The target was an archaeal protein containing a PadR transcription regulator N-terminal domain: MVKNHLDLIILRLLKSKPRWGYEVNLEIRDRFKVYLSAGTLYPLLHSMEEKGYLQAVWEAEGGRGRKVYRITPRGEEFLTAGARAAEEFLRRIQYEAEIGPFQQKHV

The starting binder was an antibody Fv: VH: QVQLVQSGAEVKKPGASVKVSCKASGYTFTPYDMHWVRQAPGQGLEWMGRIIPFNGSTKYAPRLQDRVTMTRDTSTSTVYMELSSLRSEDTAVYYCAREDLWSLAYWGQGTTVTVSS VL: DVVMTQSPLSLPVTLGQPASISCKSSQSLEASDEDYMLNWFQQRPGQSPRRLIYWASDRASGVPDRFSGSGSGTDFTLKISRVEAEDVGVYYCMQSMHDTFTFGQGTRLEIK

Co-folded model of the target and the binder:
Amino acid sequence: MVKNHLDLIILRLLKSKPRWGYEVNLEIRDRFKVYLSAGTLYPLLHSMEEKGYLQAVWEAEGGRGRKVYRITPRGEEFLTAGARAAEEFLRRIQYEAEIGPFQQKHV
Amino acid sequence: QVQLVQSGAEVKKPGASVKVSCKASGYTFTPYDMHWVRQAPGQGLEWMGRIIPFNGSTKYAPRLQDRVTMTRDTSTSTVYMELSSLRSEDTAVYYCAREDLWSLAYWGQGTTVTVSS
Amino acid sequence: DVVMTQSPLSLPVTLGQPASISCKSSQSLEASDEDYMLNWFQQRPGQSPRRLIYWASDRASGVPDRFSGSGSGTDFTLKISRVEAEDVGVYYCMQSMHDTFTFGQGTRLEIK
């Protein structure tokens, strides 16, 4: 379930501040209790970068630099649309469970 | 500081089981994966598997998956590794190691398990 | 499974001379352009393993700068610029790219 929305989760994390790849992993496991290996996370980050949803920038000061990821304006648009679609899907599921075709007309 | 303290040495007969404990301290236990690595006398290191303490999810080395079980007790910050159907080739030092940065940053002192026929 | 192959398996070295250990992976360990999930450990006689290098080239805290890691893709090297007596032990590479970790066979470094 969380894995089906990893791209939106990553964009939401990066909207709050830029993060390097391991930091993204730590936030995901802390907030969503999902294990990600490097071999799973980095191909996803690379794919999202190719799609223009995020960009990597090199940040270095006084030492070995780190590749830091940040959300782009295109990524923010995708996040907004995706969050709206997920919210609508949950409303439809919840509405159908609460109302059901057999319950609509009683008390 | 991070500390991993393992249970004491064990002597077992073939066909028995052994359960080694690894008690963690000096950090928040549940977010960090715990790995088990063993070393037969005069041999190299063999990765056995890992457990995710926050949900108990495990991944085992294919060679061992039929005989190894890893569990945890979050109330005592302790991870356990149980190896069943012991054979003489299971004689080894067993280490727990905590994952950090997709690496094995902190290691326990090791537990010697001797399987004698 | 990812197979890790070290060479040499035995490495006699004269004190003060450099040492070089090779590790080859059966699969790429590239996570990103400059991040490779390759680790180096040192095990001194009678001790637990100690991490030296992670991500192919990052030195762990407290590790002397005479130890350096390099490489990319499937080919990696640990170098000791000047071997000291305390460096005697066995050195292991390990891949951490996937859900299963695997070690190389180890390289025994001895002073000749």

The site spanned helical residues Y22, N25, R29, A38, G39 and Y42, loop residues including Y35 and R64, and strand residues W58 and K67. Binder residues carry the prefix VH or VL and are numbered sequentially along each chain; unprefixed residues belong to the target. All structures and binding effects were computed, and none was tested by experiment.

## Design 1: VL S32F + VL D99L

VL S32F + VL D99L pushed predicted binding sharply downward. In the starting binder, VL S32 in CDR-L1 rested against Y42, while VL D99 in CDR-L3 grazed Y35 and S37. The variant could not be placed reliably on the target, so neither swap could be singled out.

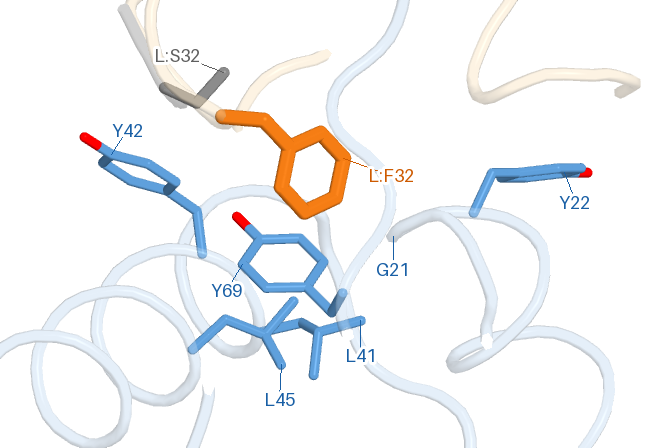
VL S32F is shown near Y22, L41 and Y42, with the old side chain gray, the new one orange and target residues blue. Only one of the repeated predictions is pictured each time, with dashes for its possible hydrogen bonds; the description keeps to bonds found in a majority of the models.

## Design 2: VL A31K + VL M97L

With VL A31K + VL M97L included, the binder was expected to underperform the start. VL A31 had touched Y42, and VL M97 in CDR-L3 had lain against G39, their backbones hydrogen-bonded. No dependable model of the new complex emerged, leaving the cause open.

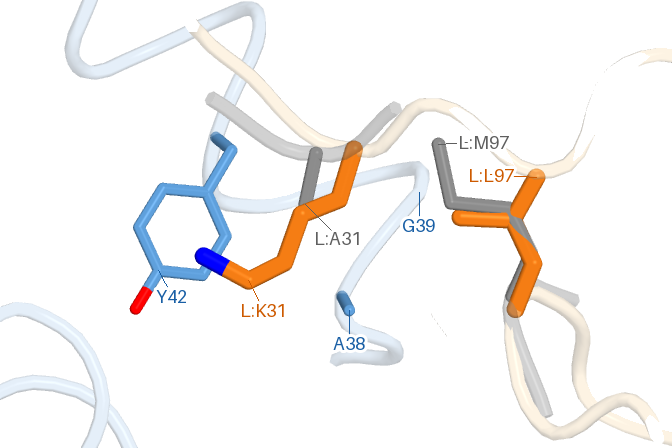
VL A31K + VL M97L is shown with A38, G39 and Y42.

## Design 3: VL S57W

For VL S57W, the computed verdict was neutral. Serine at this CDR-L2 position only brushed R64, and the much larger tryptophan did the same, so the added bulk apparently found no useful surface. The start remained the best design so far.

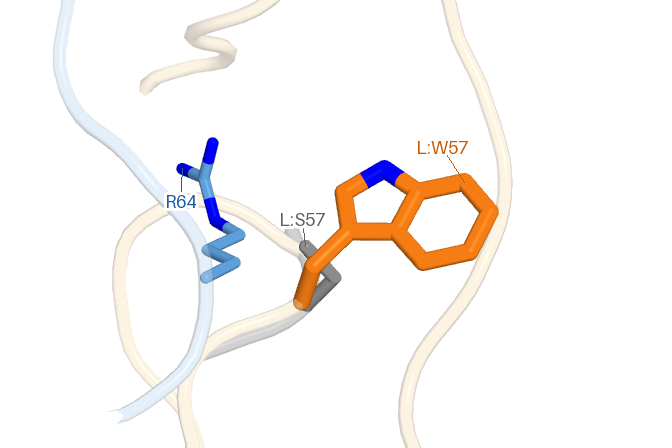
VL S57W is shown beside R64.

## Design 4: VH L101H

VH L101H moved predicted binding upward and was carried forward. In CDR-H3, both leucine and histidine leaned on Y22 and hydrogen-bonded to it through the backbone. A more polar side chain may have suited the surroundings of this tyrosine, but the unchanged contacts did not explain the gain.

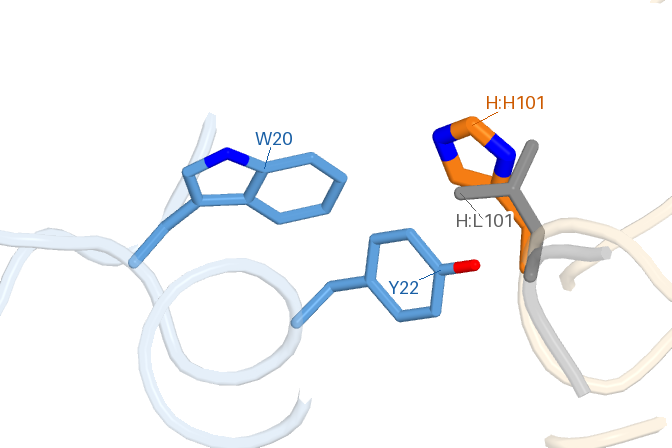
VH L101H is shown with W20 and Y22.

## Design 5: VH W102M + VL D99W

Carrying VH W102M + VL D99W, the binder was predicted to fall far behind the best design so far. VH W102 in CDR-H3 had nestled among Y22, N25, S37, A38 and Y42 and hydrogen-bonded to the L36 backbone, whereas VL D99 had scarcely reached S37. Losing the tryptophan seemed the likelier cause, although a paired swap without a trustworthy structure could not establish that.

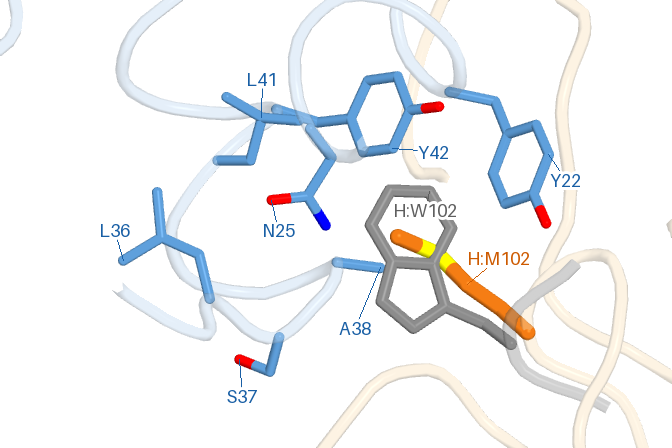
VH W102M is shown among Y22, N25, L36, A38 and Y42.

## Design 6: VH P31N

The modeled verdict on VH P31N was favorable, and the swap joined VH L101H in the best design so far. The CDR-H1 proline had made a backbone hydrogen bond to R29, while asparagine made only glancing contact in this model. The contacts therefore did not account for the improvement; relaxing proline's constraint on the loop was one possibility.

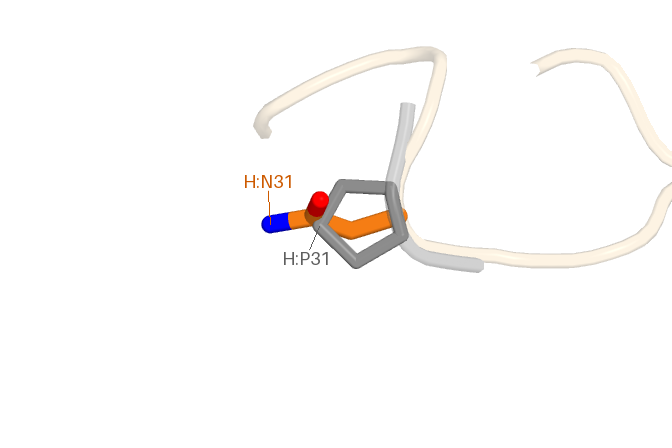
VH P31N is shown with no target residue close enough to be drawn.

## Design 7: VL A31Q + VL D35E

VL A31Q + VL D35E lowered predicted binding. In CDR-L1, VL A31 had touched Y42 and made a backbone hydrogen bond to H46; glutamine lay across G39, Y42 and P43 without that bond. VL D35 had formed a salt bridge with R64, but the longer glutamate instead met Y42 and hydrogen-bonded to it. Conserving the charge thus did not conserve the partner, though either swap could have caused the decline.

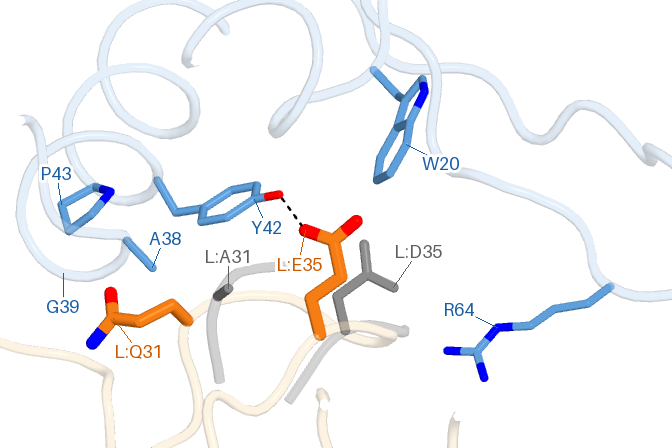
VL A31Q + VL D35E is shown with G39, Y42, P43 and R64.

## Design 8: VL E34Y

With VL E34Y, the binder was expected to track the best design so far closely. Tyrosine kept this CDR-L1 position's contact with W58 and its backbone hydrogen bond to R64, neither of which requires an acidic side chain. The bond from VL A31 to H46 disappeared without evident cost. The swap was not retained.

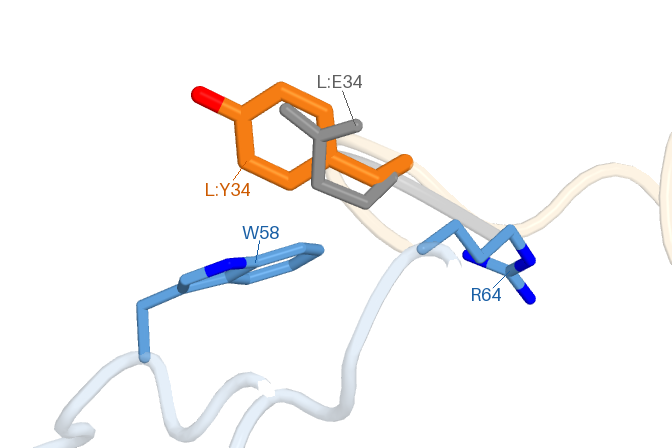
VL E34Y is shown with W58 and R64.

## Design 9: VL E34S + VL D35P

For VL E34S + VL D35P, the predicted verdict was neutral, and the pair was set aside. Both new residues settled against Y42, giving up the W58 contact and the hydrogen bond and salt bridge to R64. Elsewhere, VL A31 exchanged Y42 and H46 for P43, and VH D100 lost its hydrogen bond to Y22. New contacts from VH R50 to Y35 and from VL S32 to H46 may have helped offset these losses.

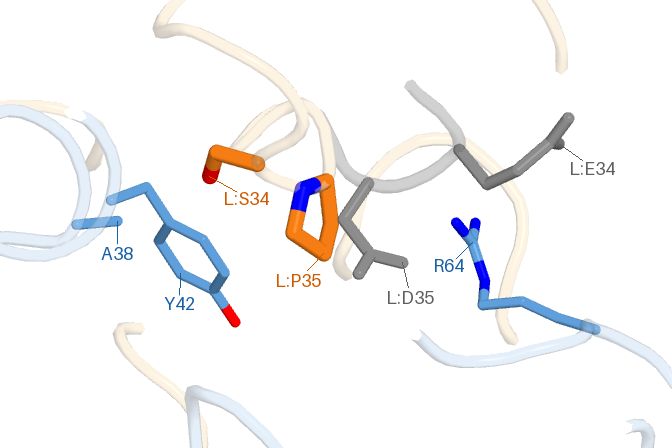
VL E34S + VL D35P is shown with A38, Y42 and R64, the old binder overlaid on the new pose.

## Design 10: VH H101K

VH H101K left computed binding essentially where it was, so histidine stayed. Lysine preserved both the contact with Y22 and the backbone hydrogen bond to it. An aromatic ring therefore seemed unnecessary here, and polarity, which both residues offer and leucine lacks, remained a plausible advantage.

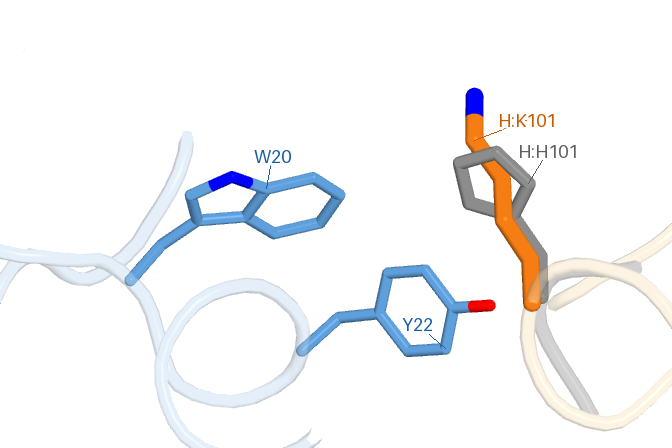
VH H101K is shown with W20 and Y22.

## Design 11: VH W102M

With VH W102M alone, the binder was predicted to trail the best design so far by a wide margin. Tryptophan had engaged Y22, N25, S37, A38, L41 and Y42, but methionine reached only N25 and A38. The hydrogen bond to the L36 backbone also vanished. A slender, flexible thioether apparently could replace neither the broad face of the indole ring nor its NH donor.

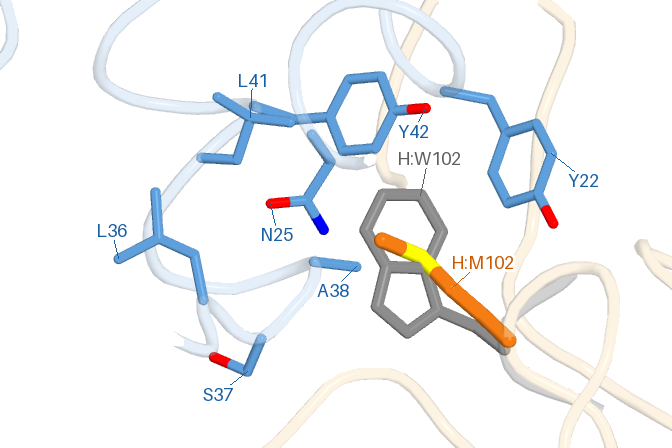
VH W102M is shown with Y22, N25, L36, S37, A38, L41 and Y42.

## Design 12: VL S32Y + VL E34R

The computed verdict on VL S32Y + VL E34R was unfavorable. Tyrosine kept serine's contact with Y42 and also reached K67. Arginine stayed against W58 but hydrogen-bonded to the backbone of R64, whereas glutamate had bonded through its own backbone. The bond from VL A31 to H46 was lost as well. Crowding near Y42, or positive charge beside R64, may have outweighed the added contact.

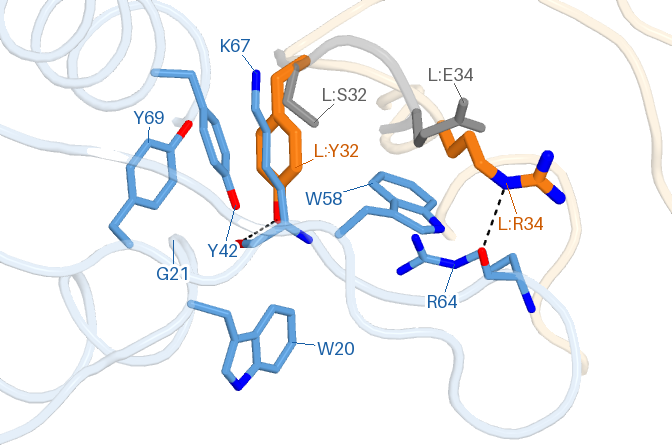
VL S32Y + VL E34R is shown with Y42, W58, R64 and K67.

## Design 13: VH H101P

VH H101P drove predicted binding steeply downward. Proline still touched Y22 but lost the backbone hydrogen bond that leucine, histidine and lysine had all made. The hydrogen bonds from VH D100 to Y22 and from VL A31 to H46 went too, as did a salt bridge between VL D33 and K67. Proline has no backbone NH and restricts loop shape, which probably explained why the damage spread.

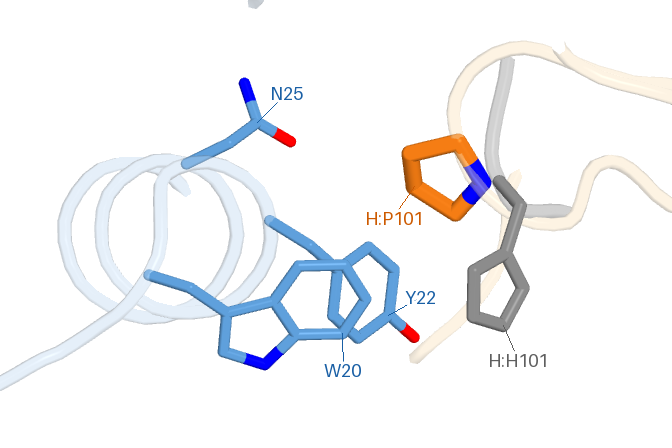
VH H101P is shown with W20, Y22 and N25.

## Design 14: VH D33L + VL D35L

With VH D33L + VL D35L, the binder was predicted to outbind the best design so far, and both swaps were kept. VH D33 in CDR-H1 had formed a salt bridge with R29, and VL D35 with R64; the leucines lay against Y35 and Y42, respectively. VL W55 gained contact with R64 and a backbone hydrogen bond to it, while VL A31 lost its bond to H46.

Exposed salt bridges often contribute little because water competes for both charges, so covering tyrosine rings with nonpolar side chains may have been the better trade. The share due to each swap remained unknown.

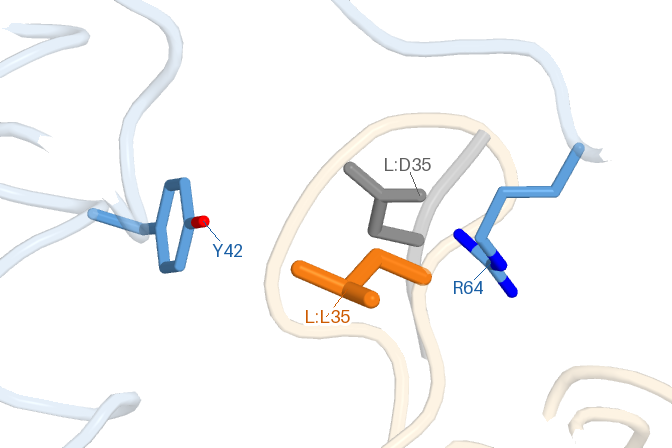
VL D35L is shown with Y42 and R64.

## Design 15: VH I52V

For VH I52V, the modeled verdict was neutral, and isoleucine stayed. Both branched side chains met Y35 from CDR-H2, suggesting that isoleucine's extra carbon added little.

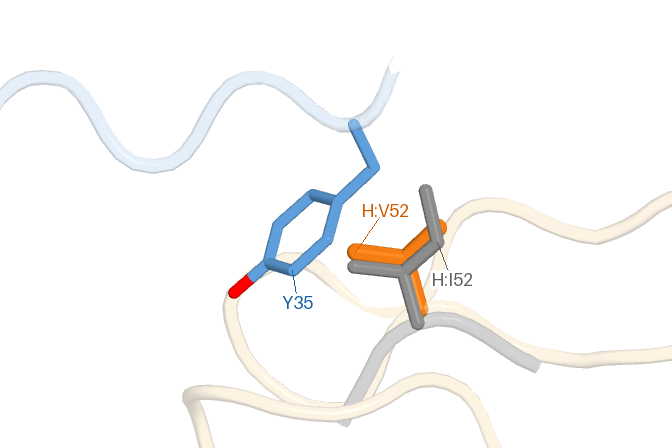
VH I52V is shown beside Y35.

## Design 16: VL D58G

VL D58G weakened predicted binding. The CDR-L2 aspartate had lain against R64 in a salt bridge, whereas glycine hardly reached it. The backbone hydrogen bonds from VL E34 and VL W55 to R64 also disappeared, suggesting that the aspartate had held the arginine in place for its other partners.

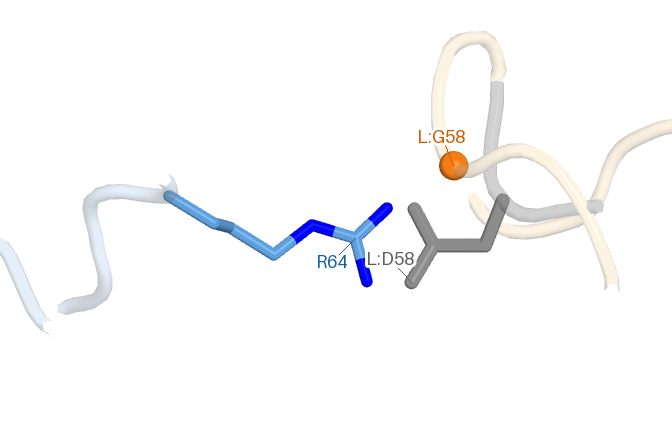
VL D58G is shown beside R64.

## Design 17: VH F54N

With VH F54N, the binder was expected to roughly match the best design so far. Asparagine maintained phenylalanine's contacts with K33 and Y35, so this CDR-H2 position did not appear to need a ring. The swap was not adopted.

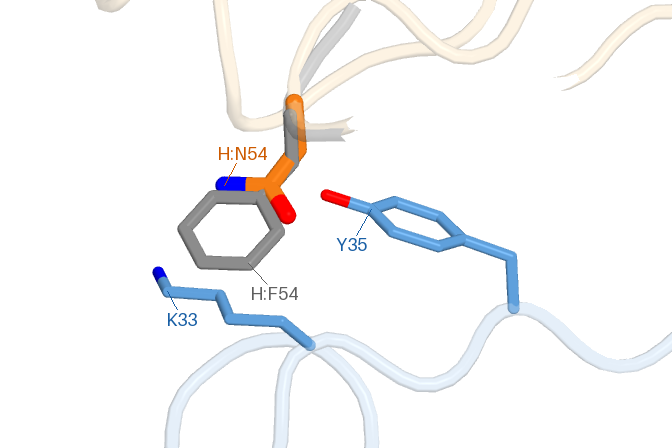
VH F54N is shown with K33 and Y35.

The best design overall was design 14, which carried VH P31N + VH D33L + VH L101H + VL D35L. It was predicted to bind far better than the start, and its interface was modeled with confidence.

Its sequence was: VH: QVQLVQSGAEVKKPGASVKVSCKASGYTFTNYLMHWVRQAPGQGLEWMGRIIPFNGSTKYAPRLQDRVTMTRDTSTSTVYMELSSLRSEDTAVYYCAREDHWSLAYWGQGTTVTVSS VL: DVVMTQSPLSLPVTLGQPASISCKSSQSLEASDELYMLNWFQQRPGQSPRRLIYWASDRASGVPDRFSGSGSGTDFTLKISRVEAEDVGVYYCMQSMHDTFTFGQGTRLEIK

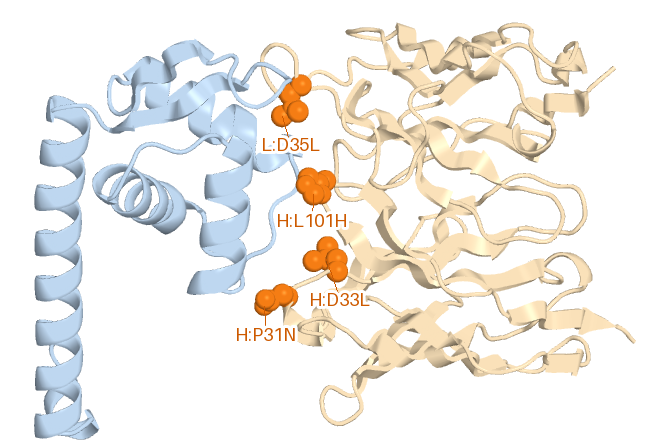
The whole final complex is shown with the target pale blue, the binder pale orange and the side chains that differ from the start as orange spheres.

Against this target, the predictions favored an interface anchored by CDR-H3. Tryptophan at VH 102 spanned the helical surface from Y22 to Y42, and histidine or lysine at VH 101 kept a backbone hydrogen bond to Y22. Around that anchor, they favored leucines at VH 33 and VL 35, assessed only together, against Y35 and Y42, along with aspartate at VL 58 for R64 and asparagine over proline at VH 31. VH 52, VH 54, VL 34 and VL 57 each tolerated a single swap without gain.

The clearest things to avoid were methionine at VH 102, proline at VH 101 and glycine at VL 58. Larger residues at VL 31 or VL 32, beside Y42, also warranted caution: every design containing one was predicted to bind less well, although each carried a second swap.